Q: What is the target, and where does the minibinder sit on it?

The target sequence is MASQLVDDAIAQVSALAEVLESVGAARYAEFFARLEGDLRHASDAGDIRDAVHRGLAMYGGMNTFNDFVLMDGNTPDIANNRRIDALRTAVYDSLLRLA

The starting binder, of 94 residues, is SKNKTYKELVKIIKGLLKEIKKLRKKYPENADNFEVAEMIARRYIRKGERSKRLTEEEALFMLSALKKLLGLSLGEELKKKVMKILDEYEEKIR

Folding the sequences together gives this model.
Amino acid sequence: MASQLVDDAIAQVSALAEVLESVGAARYAEFFARLEGDLRHASDAGDIRDAVHRGLAMYGGMNTFNDFVLMDGNTPDIANNRRIDALRTAVYDSLLRLA
Amino acid sequence: SKNKTYKELVKIIKGLLKEIKKLRKKYPENADNFEVAEMIARRYIRKGERSKRLTEEEALFMLSALKKLLGLSLGEELKKKVMKILDEYEEKIR
């Protein structure tokens, strides 16, 4: 159960990082790629809690992923925003289960 | 004024979400813009409900994001109407 929850979180974080890279959101793509690595290389429950806390911090406050909107000129890129929003929600929920 | 609880802030943001949904229906040519605005509002509602934590500062950041999005993407007359609604909700949060 616990290792399955971590594996599920890794899968969601990896998928989010991949989409963010594909749309050129390099700052966030890099953050979530690092978070994926932290989860994969965690050696104990403390490492998992630290990674989860860092990930959840990106879902609030100024200059966080919670404010991210992908624009195409003056108009939001609706298809990619829908895809990213679904993945960000899945990642958020996965991290909360581990918290 | 005194700081609001996360429950009070979530309730205020849910009210704003209802207003945005009305705008999306009324202005179908701007539906994509309002859909993204709904996404932003839902992000903060979810944060409050799931974590049981949301601050006035975070709610004001949400409004700032909405003002930026809708200020760039709406025509002047609709923008004025929308900014008035956002200002009213800023007062509720404050």
């Amino acid at each position: 159960m616990a290792s399955q929850l971590v594996d599920d979180a890794i899968a969601q974080v990896s998928a989010l990082a991949e989409v963010l890279e594909s749309v050129g959101a390099a700052r966030y793509a890099e953050f979530f790629a690092r978070l994926e690595g932290d989860l994969r290389h965690a050696s104990d429950a403390g490492d998992i809690r630290d990674a989860v806390h860092r990930g959840l911090a990106m879902y609030g406050g100024m200059n966080t992923f919670n404010d991210f909107v992908l624009m195409d000129g003056n108009t939001p890129d609706i298809a990619n925003n829908r895809r990213i929003d679904a993945l960000r929600t899945a990642v958020y929920d996965s991290l909360l289960r581990l918290a | 004024s005194k700081n609001k609880t996360y429950k009070e802030l979530v309730k205020i943001i849910k009210g704003l979400l209802k207003e945005i949904k009305k705008l999306r229906k009324k202005y179908p040519e701007n539906a994509d813009n309002f859909e993204v605005a709904e996404m932003i509002a839902r992000r903060y509602i979810r944060k409050g409900e799931r974590s049981k934590r949301l601050t006035e500062e975070e709610a004001l950041f949400m409004l700032s994001a909405l003002k930026k999005l809708l200020g760039l993407s709406l025509g002047e007359e609709l923008k004025k109407k929308v900014m008035k609604i956002l200002d009213e909700y800023e007062e509720k949060i404050r």

A: It is a DUF6966 domain-containing protein from Microbacterium. The binder's second and third helices cover target loops between G60 and P76 and a helical surface from I78 to L96. All structures here are computed, and changes in binding reflect how a structure prediction model rates each variant's interface, with nothing measured. The best design so far serves as the baseline for each variant.

Q: In the binder's second helix, M39 lies against target N81, R82 and D85, while R50 touches target Y92 and L96 and pairs with D93. What do M39L and R50K do together?

A: Predicted binding is reduced, so the start remains the baseline. The binder cannot be placed reliably, which leaves no contacts to explain the loss or separate the replacements.

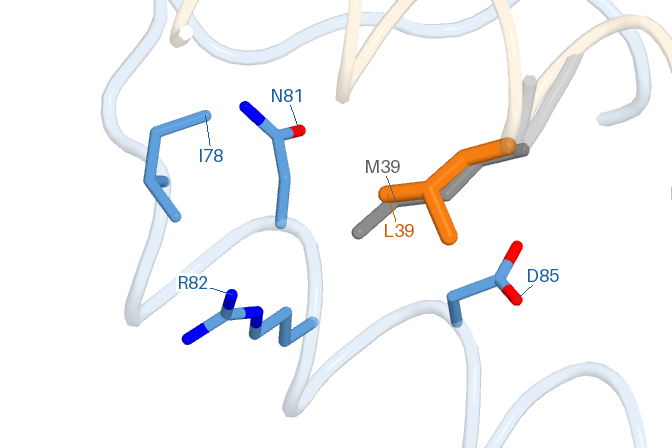
M39L is shown by target I78, N81, R82 and D85, with the old side chain gray, the new one orange and target residues blue. Throughout, dashed lines are the polar contacts of just the one model drawn; some don't hold up in repeat predictions, and the text doesn't count them.

Q: Binder K47, on the same helix, rests on target G60. What about K47Y?

A: The modelled interaction gets much stronger, and this becomes the baseline. The tyrosine covers target G60 and G61, and binder Y44 gains a hydrogen bond to the G61 backbone, though binder R50 loses its salt bridge. Glycines leave the backbone exposed, which probably suits a flat ring.

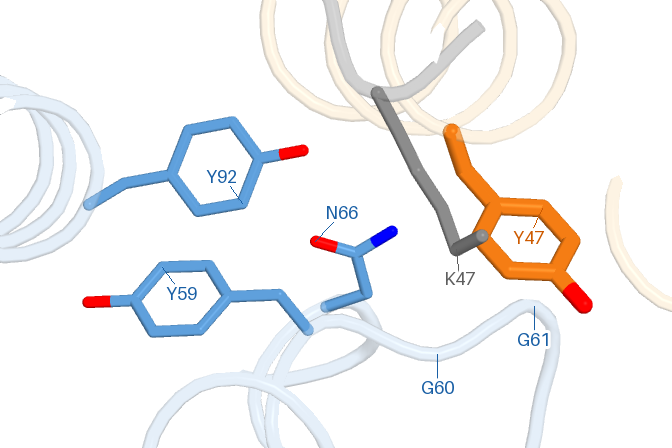
K47Y is shown with target Y59, G60, G61, N66 and Y92.

Q: Binder R46 touches target Y92 and forms a salt bridge with D93. How does R46Y fare?

A: It is predicted to be strongly deleterious. The tyrosine contacts target T89 and Y92 and hydrogen bonds to D93, but a neutral hydroxyl may be a poor substitute for a positive charge beside that carboxylate.

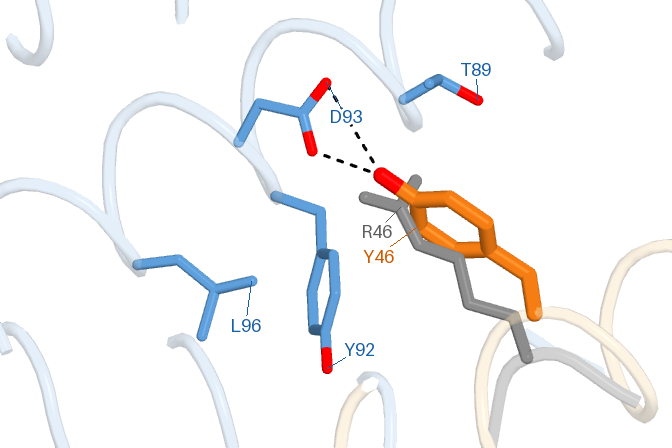
R46Y appears beside target T89, Y92, D93 and L96.

Q: Binder R43 hydrogen bonds to the backbone of target N66 and F68, pairs with D85 and lies near R88. What happens with R43K?

A: Predicted binding is sharply reduced, and no dependable bound arrangement emerges. Lysine keeps the charge, so the geometry of the hydrogen bonding groups probably matters more here than charge alone.

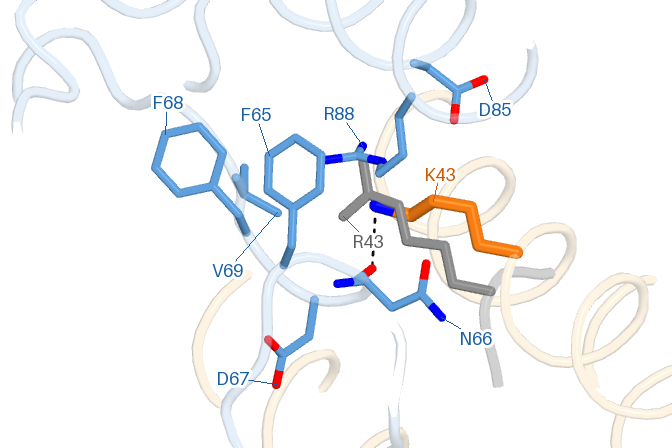
R43K is shown among target N66, F68, D85 and R88.

Q: Binder Y47 covers target G60 and G61. What if Y47F removes its hydroxyl?

A: The replacement is predicted to be neutral, and the baseline keeps tyrosine. Phenylalanine covers the same glycines, suggesting that the ring does the work.

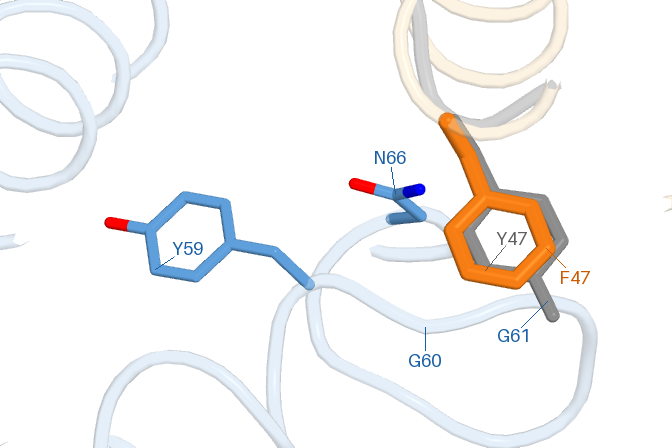
Y47F appears with target Y59, G60, G61 and N66.

Q: Binder E35 touches target I78 and pairs with R82, while binder R43 links the target's loop backbone to D85. What about E35D with R43M?

A: This variant is predicted to bind far more weakly, and its placement is uncertain. Methionine cannot supply arginine's hydrogen bonds, and aspartate has less reach than glutamate, so either could contribute.

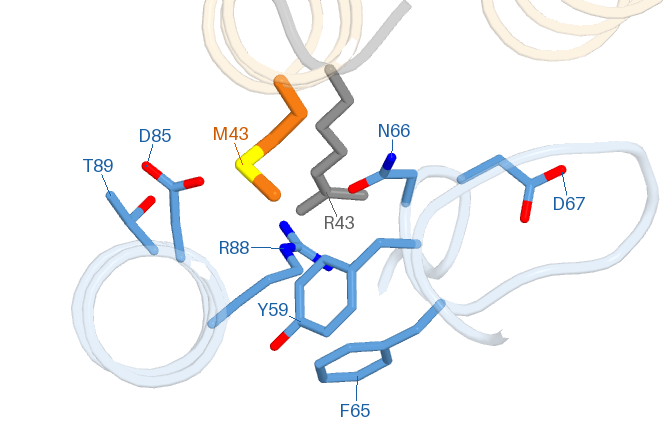
R43M is shown near target N66, D67, D85 and R88.

Q: Binder R50 now lies against target Y92 and L96. What does R50K do alone?

A: Predicted binding is essentially unchanged, and arginine stays. Lysine meets the same residues, probably through its similar hydrocarbon stem. This points toward M39L in the earlier pair, although the baseline differs.

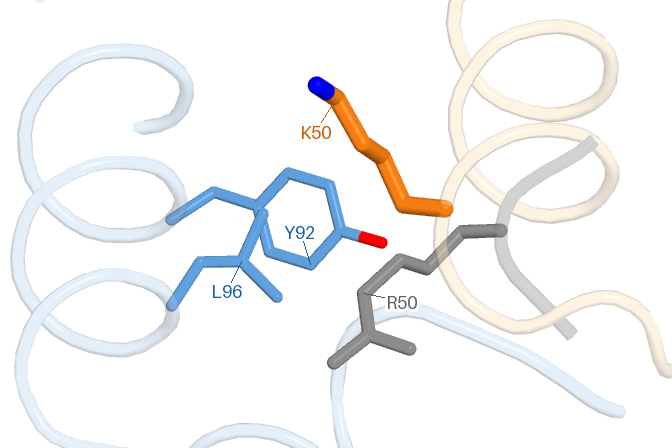
R50K appears beside target Y92 and L96.

Q: Back at binder Y47, over target G60 and G61, how does Y47R compare?

A: The modelled interaction gets much weaker. Arginine still touches both glycines, so the contacts alone do not explain it. Since lysine also does poorly, the patch seems to prefer an aromatic ring to a flexible, charged chain.

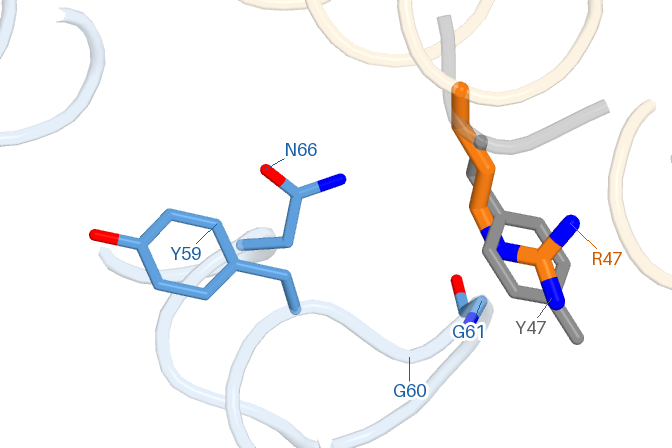
Y47R is shown with target Y59, G60, G61 and N66.

Q: Binder R46 meets target Y92 and D93, and binder F61, in the third helix, touches target M62 and D67. What comes of R46Y with F61I?

A: The pair is predicted to be strongly deleterious. Tyrosine again trades the salt bridge to target D93 for a hydrogen bond, and isoleucine reaches only target M62. R46Y is costly by itself, so the effect of F61I is unclear.

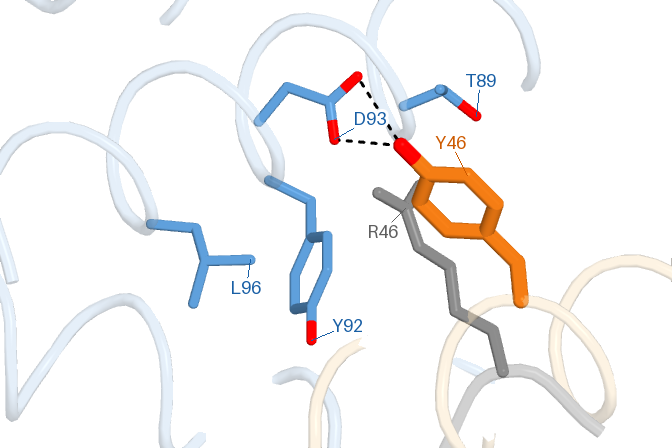
R46Y is drawn with target T89, Y92, D93 and L96.

Q: Binder N33 only grazes target P76. What if N33S accompanies F61Q, replacing the ring against target M62 and D67?

A: Predicted binding is improved, and both replacements enter the baseline. Serine settles against target P76, while glutamine keeps the M62 contact and hydrogen bonds to D67. A closer fit at the proline or a polar partner for the aspartate could be responsible.

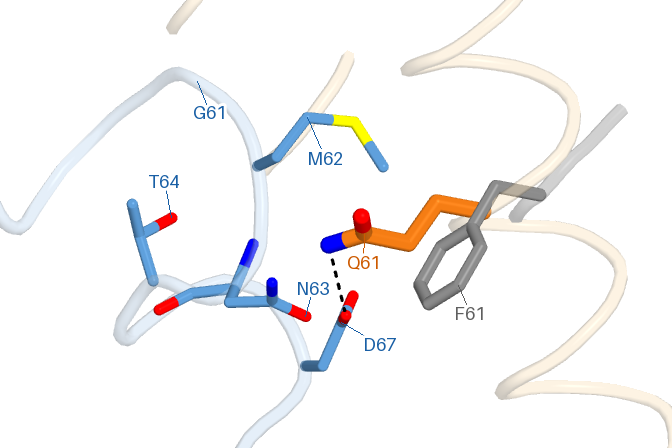
F61Q is shown by target G61, M62, T64 and D67.

Q: Binder R43 still bonds to target D85 and the backbone of N66 and F68, close to R88. What does R43N do?

A: This variant is predicted to bind more tightly and becomes the baseline. Asparagine hydrogen bonds to target D85 and the N66 backbone, and binder I40, Y44 and R46 gain contacts. The small amide probably preserves the useful links while removing a positive charge beside target R88.

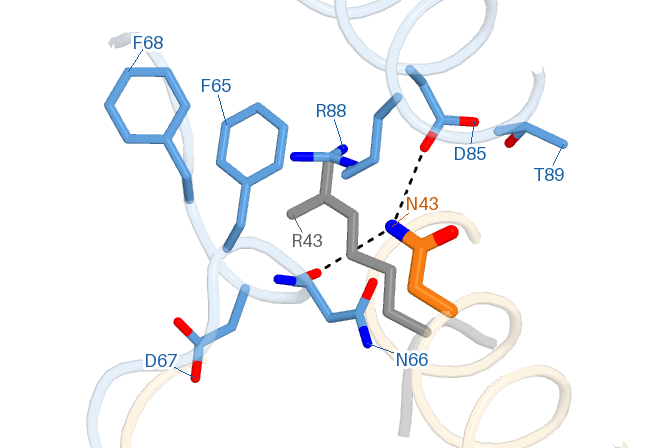
R43N appears among target N66, F68, D85 and R88.

Q: In this baseline, binder Q61 touches just target M62. And Q61H?

A: It is predicted to be neutral, so glutamine stays. Histidine adds hydrogen bonds to target D67 and the M62 backbone, but these may only repay the cost of displacing water.

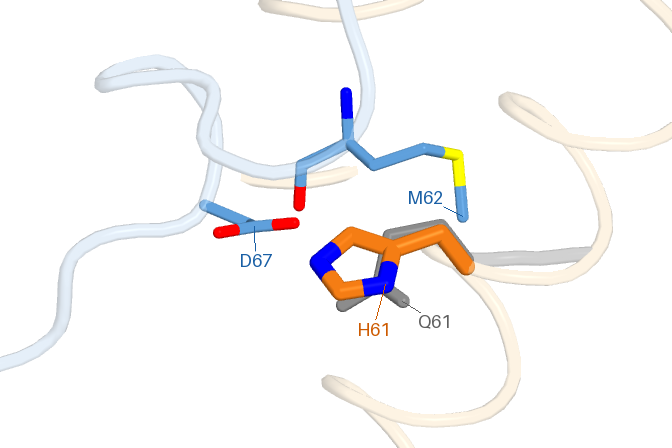
Q61H is shown beside target M62 and D67.

Q: Binder D32 rests on target I78, and binder N43 bridges target N66 and D85. What follows from D32A with N43Y?

A: Predicted binding is greatly reduced. Alanine hardly reaches the target, while tyrosine hydrogen bonds to target D85 and R88 but lacks the bond to the N66 backbone. That loss, the ring's bulk or the diminished I78 contact could each matter.

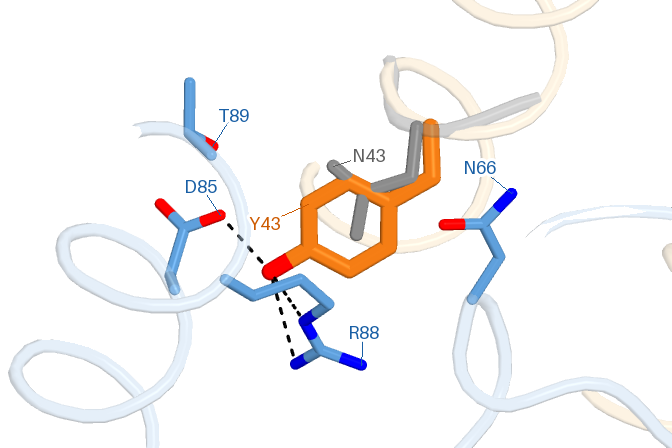
N43Y appears with target N66, D85, R88 and T89.

Q: Binder S33 touches target P76, and binder E35 meets target I78 and R82. How do S33F and E35A fare?

A: The modelled interaction gets far weaker. Phenylalanine contacts target M71 and P76, but alanine makes no stable contact. Losing the R82 salt bridge is a plausible cause, though the added ring may also be at fault.

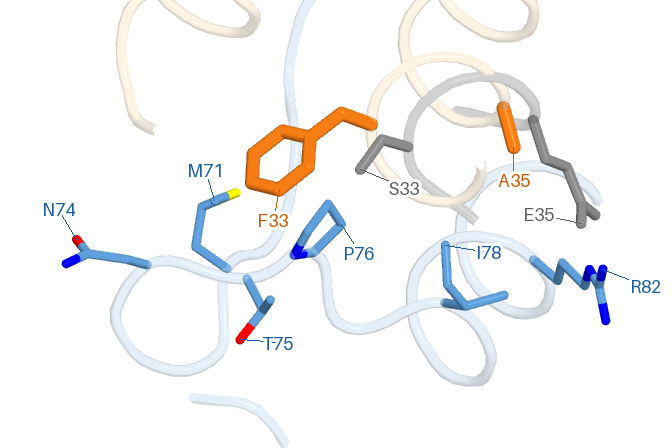
S33F and E35A are shown with target M71, P76, I78 and R82.

Q: In the binder's third helix, E58 hydrogen bonds to the backbone of target G61, and A65 touches target D67. What about E58I with A65P?

A: Together they are predicted to be deleterious. Isoleucine touches target M62 without that hydrogen bond, proline stays against D67, and binder N43 loses its hold on target N66. Proline may distort the helix, but the two effects cannot be separated.

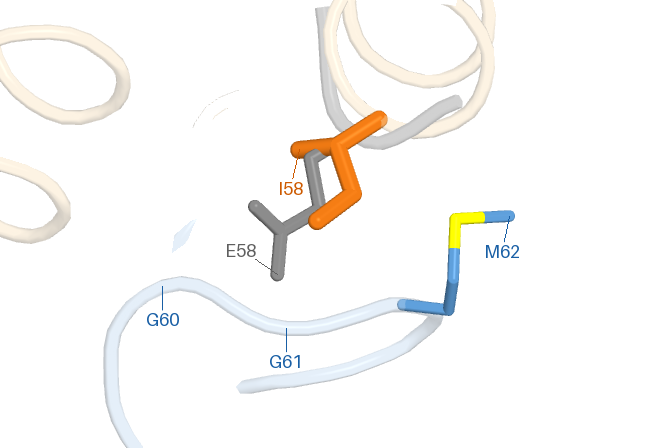
E58I appears beside target G60, G61 and M62.

Q: Binder V36, in the second helix, nestles against target V69, P76 and N81. What does V36N do?

A: The variant is predicted to bind much more weakly. Asparagine still touches target V69 and P76 and hydrogen bonds to N81, but burying an amide against those nonpolar residues probably costs more than the bond returns.

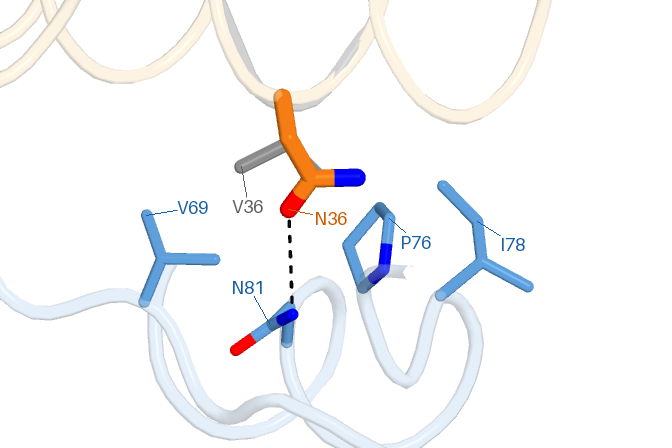
V36N is shown among target V69, P76, I78 and N81.

Q: And E58D, shortening the binder side chain that bonds to the backbone of target G61?

A: Predicted binding is about unchanged, and glutamate stays. Aspartate only brushes target G61, but binder Q61 picks up a hydrogen bond to that backbone, which may compensate.

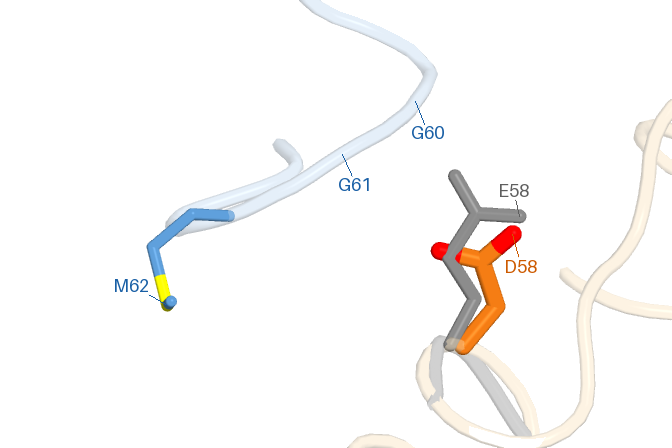
E58D appears with target G60, G61 and M62.

Q: Which design is best overall?

A: The one carrying N33S, R43N, K47Y and F61Q. It is predicted to bind far more tightly than the start, with a confidently modelled interface.

Its sequence is SKNKTYKELVKIIKGLLKEIKKLRKKYPENADSFEVAEMIARNYIRYGERSKRLTEEEALQMLSALKKLLGLSLGEELKKKVMKILDEYEEKIR

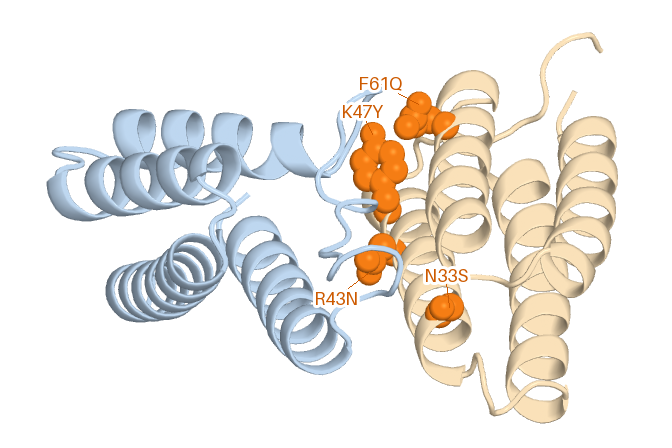
The final complex shows the target in pale blue and the binder in pale orange, with side chains that differ from the start as orange spheres.

Q: What does this target want from a binder?

A: The binder's second helix carries most of the interface. The predictions favor an aromatic ring at 47 over the target's glycine loop, a small nonpolar residue at 36 against target V69 and P76, and asparagine at 43 linking target D85 to the N66 backbone. They prefer arginine to tyrosine at 46. Paired replacements give less certain support for keeping binder E35 and M39, and for serine at 33 with a polar residue at 61. Binder position 50 tolerates lysine, and 58 tolerates aspartate.

The predictions argue against a positive side chain at binder position 47, an amide at 36, lysine at 43, and possibly bulky rings at 43 or proline in the third helix. They favor side chains that match the local surface, since an added hydrogen bond alone often brings no predicted gain.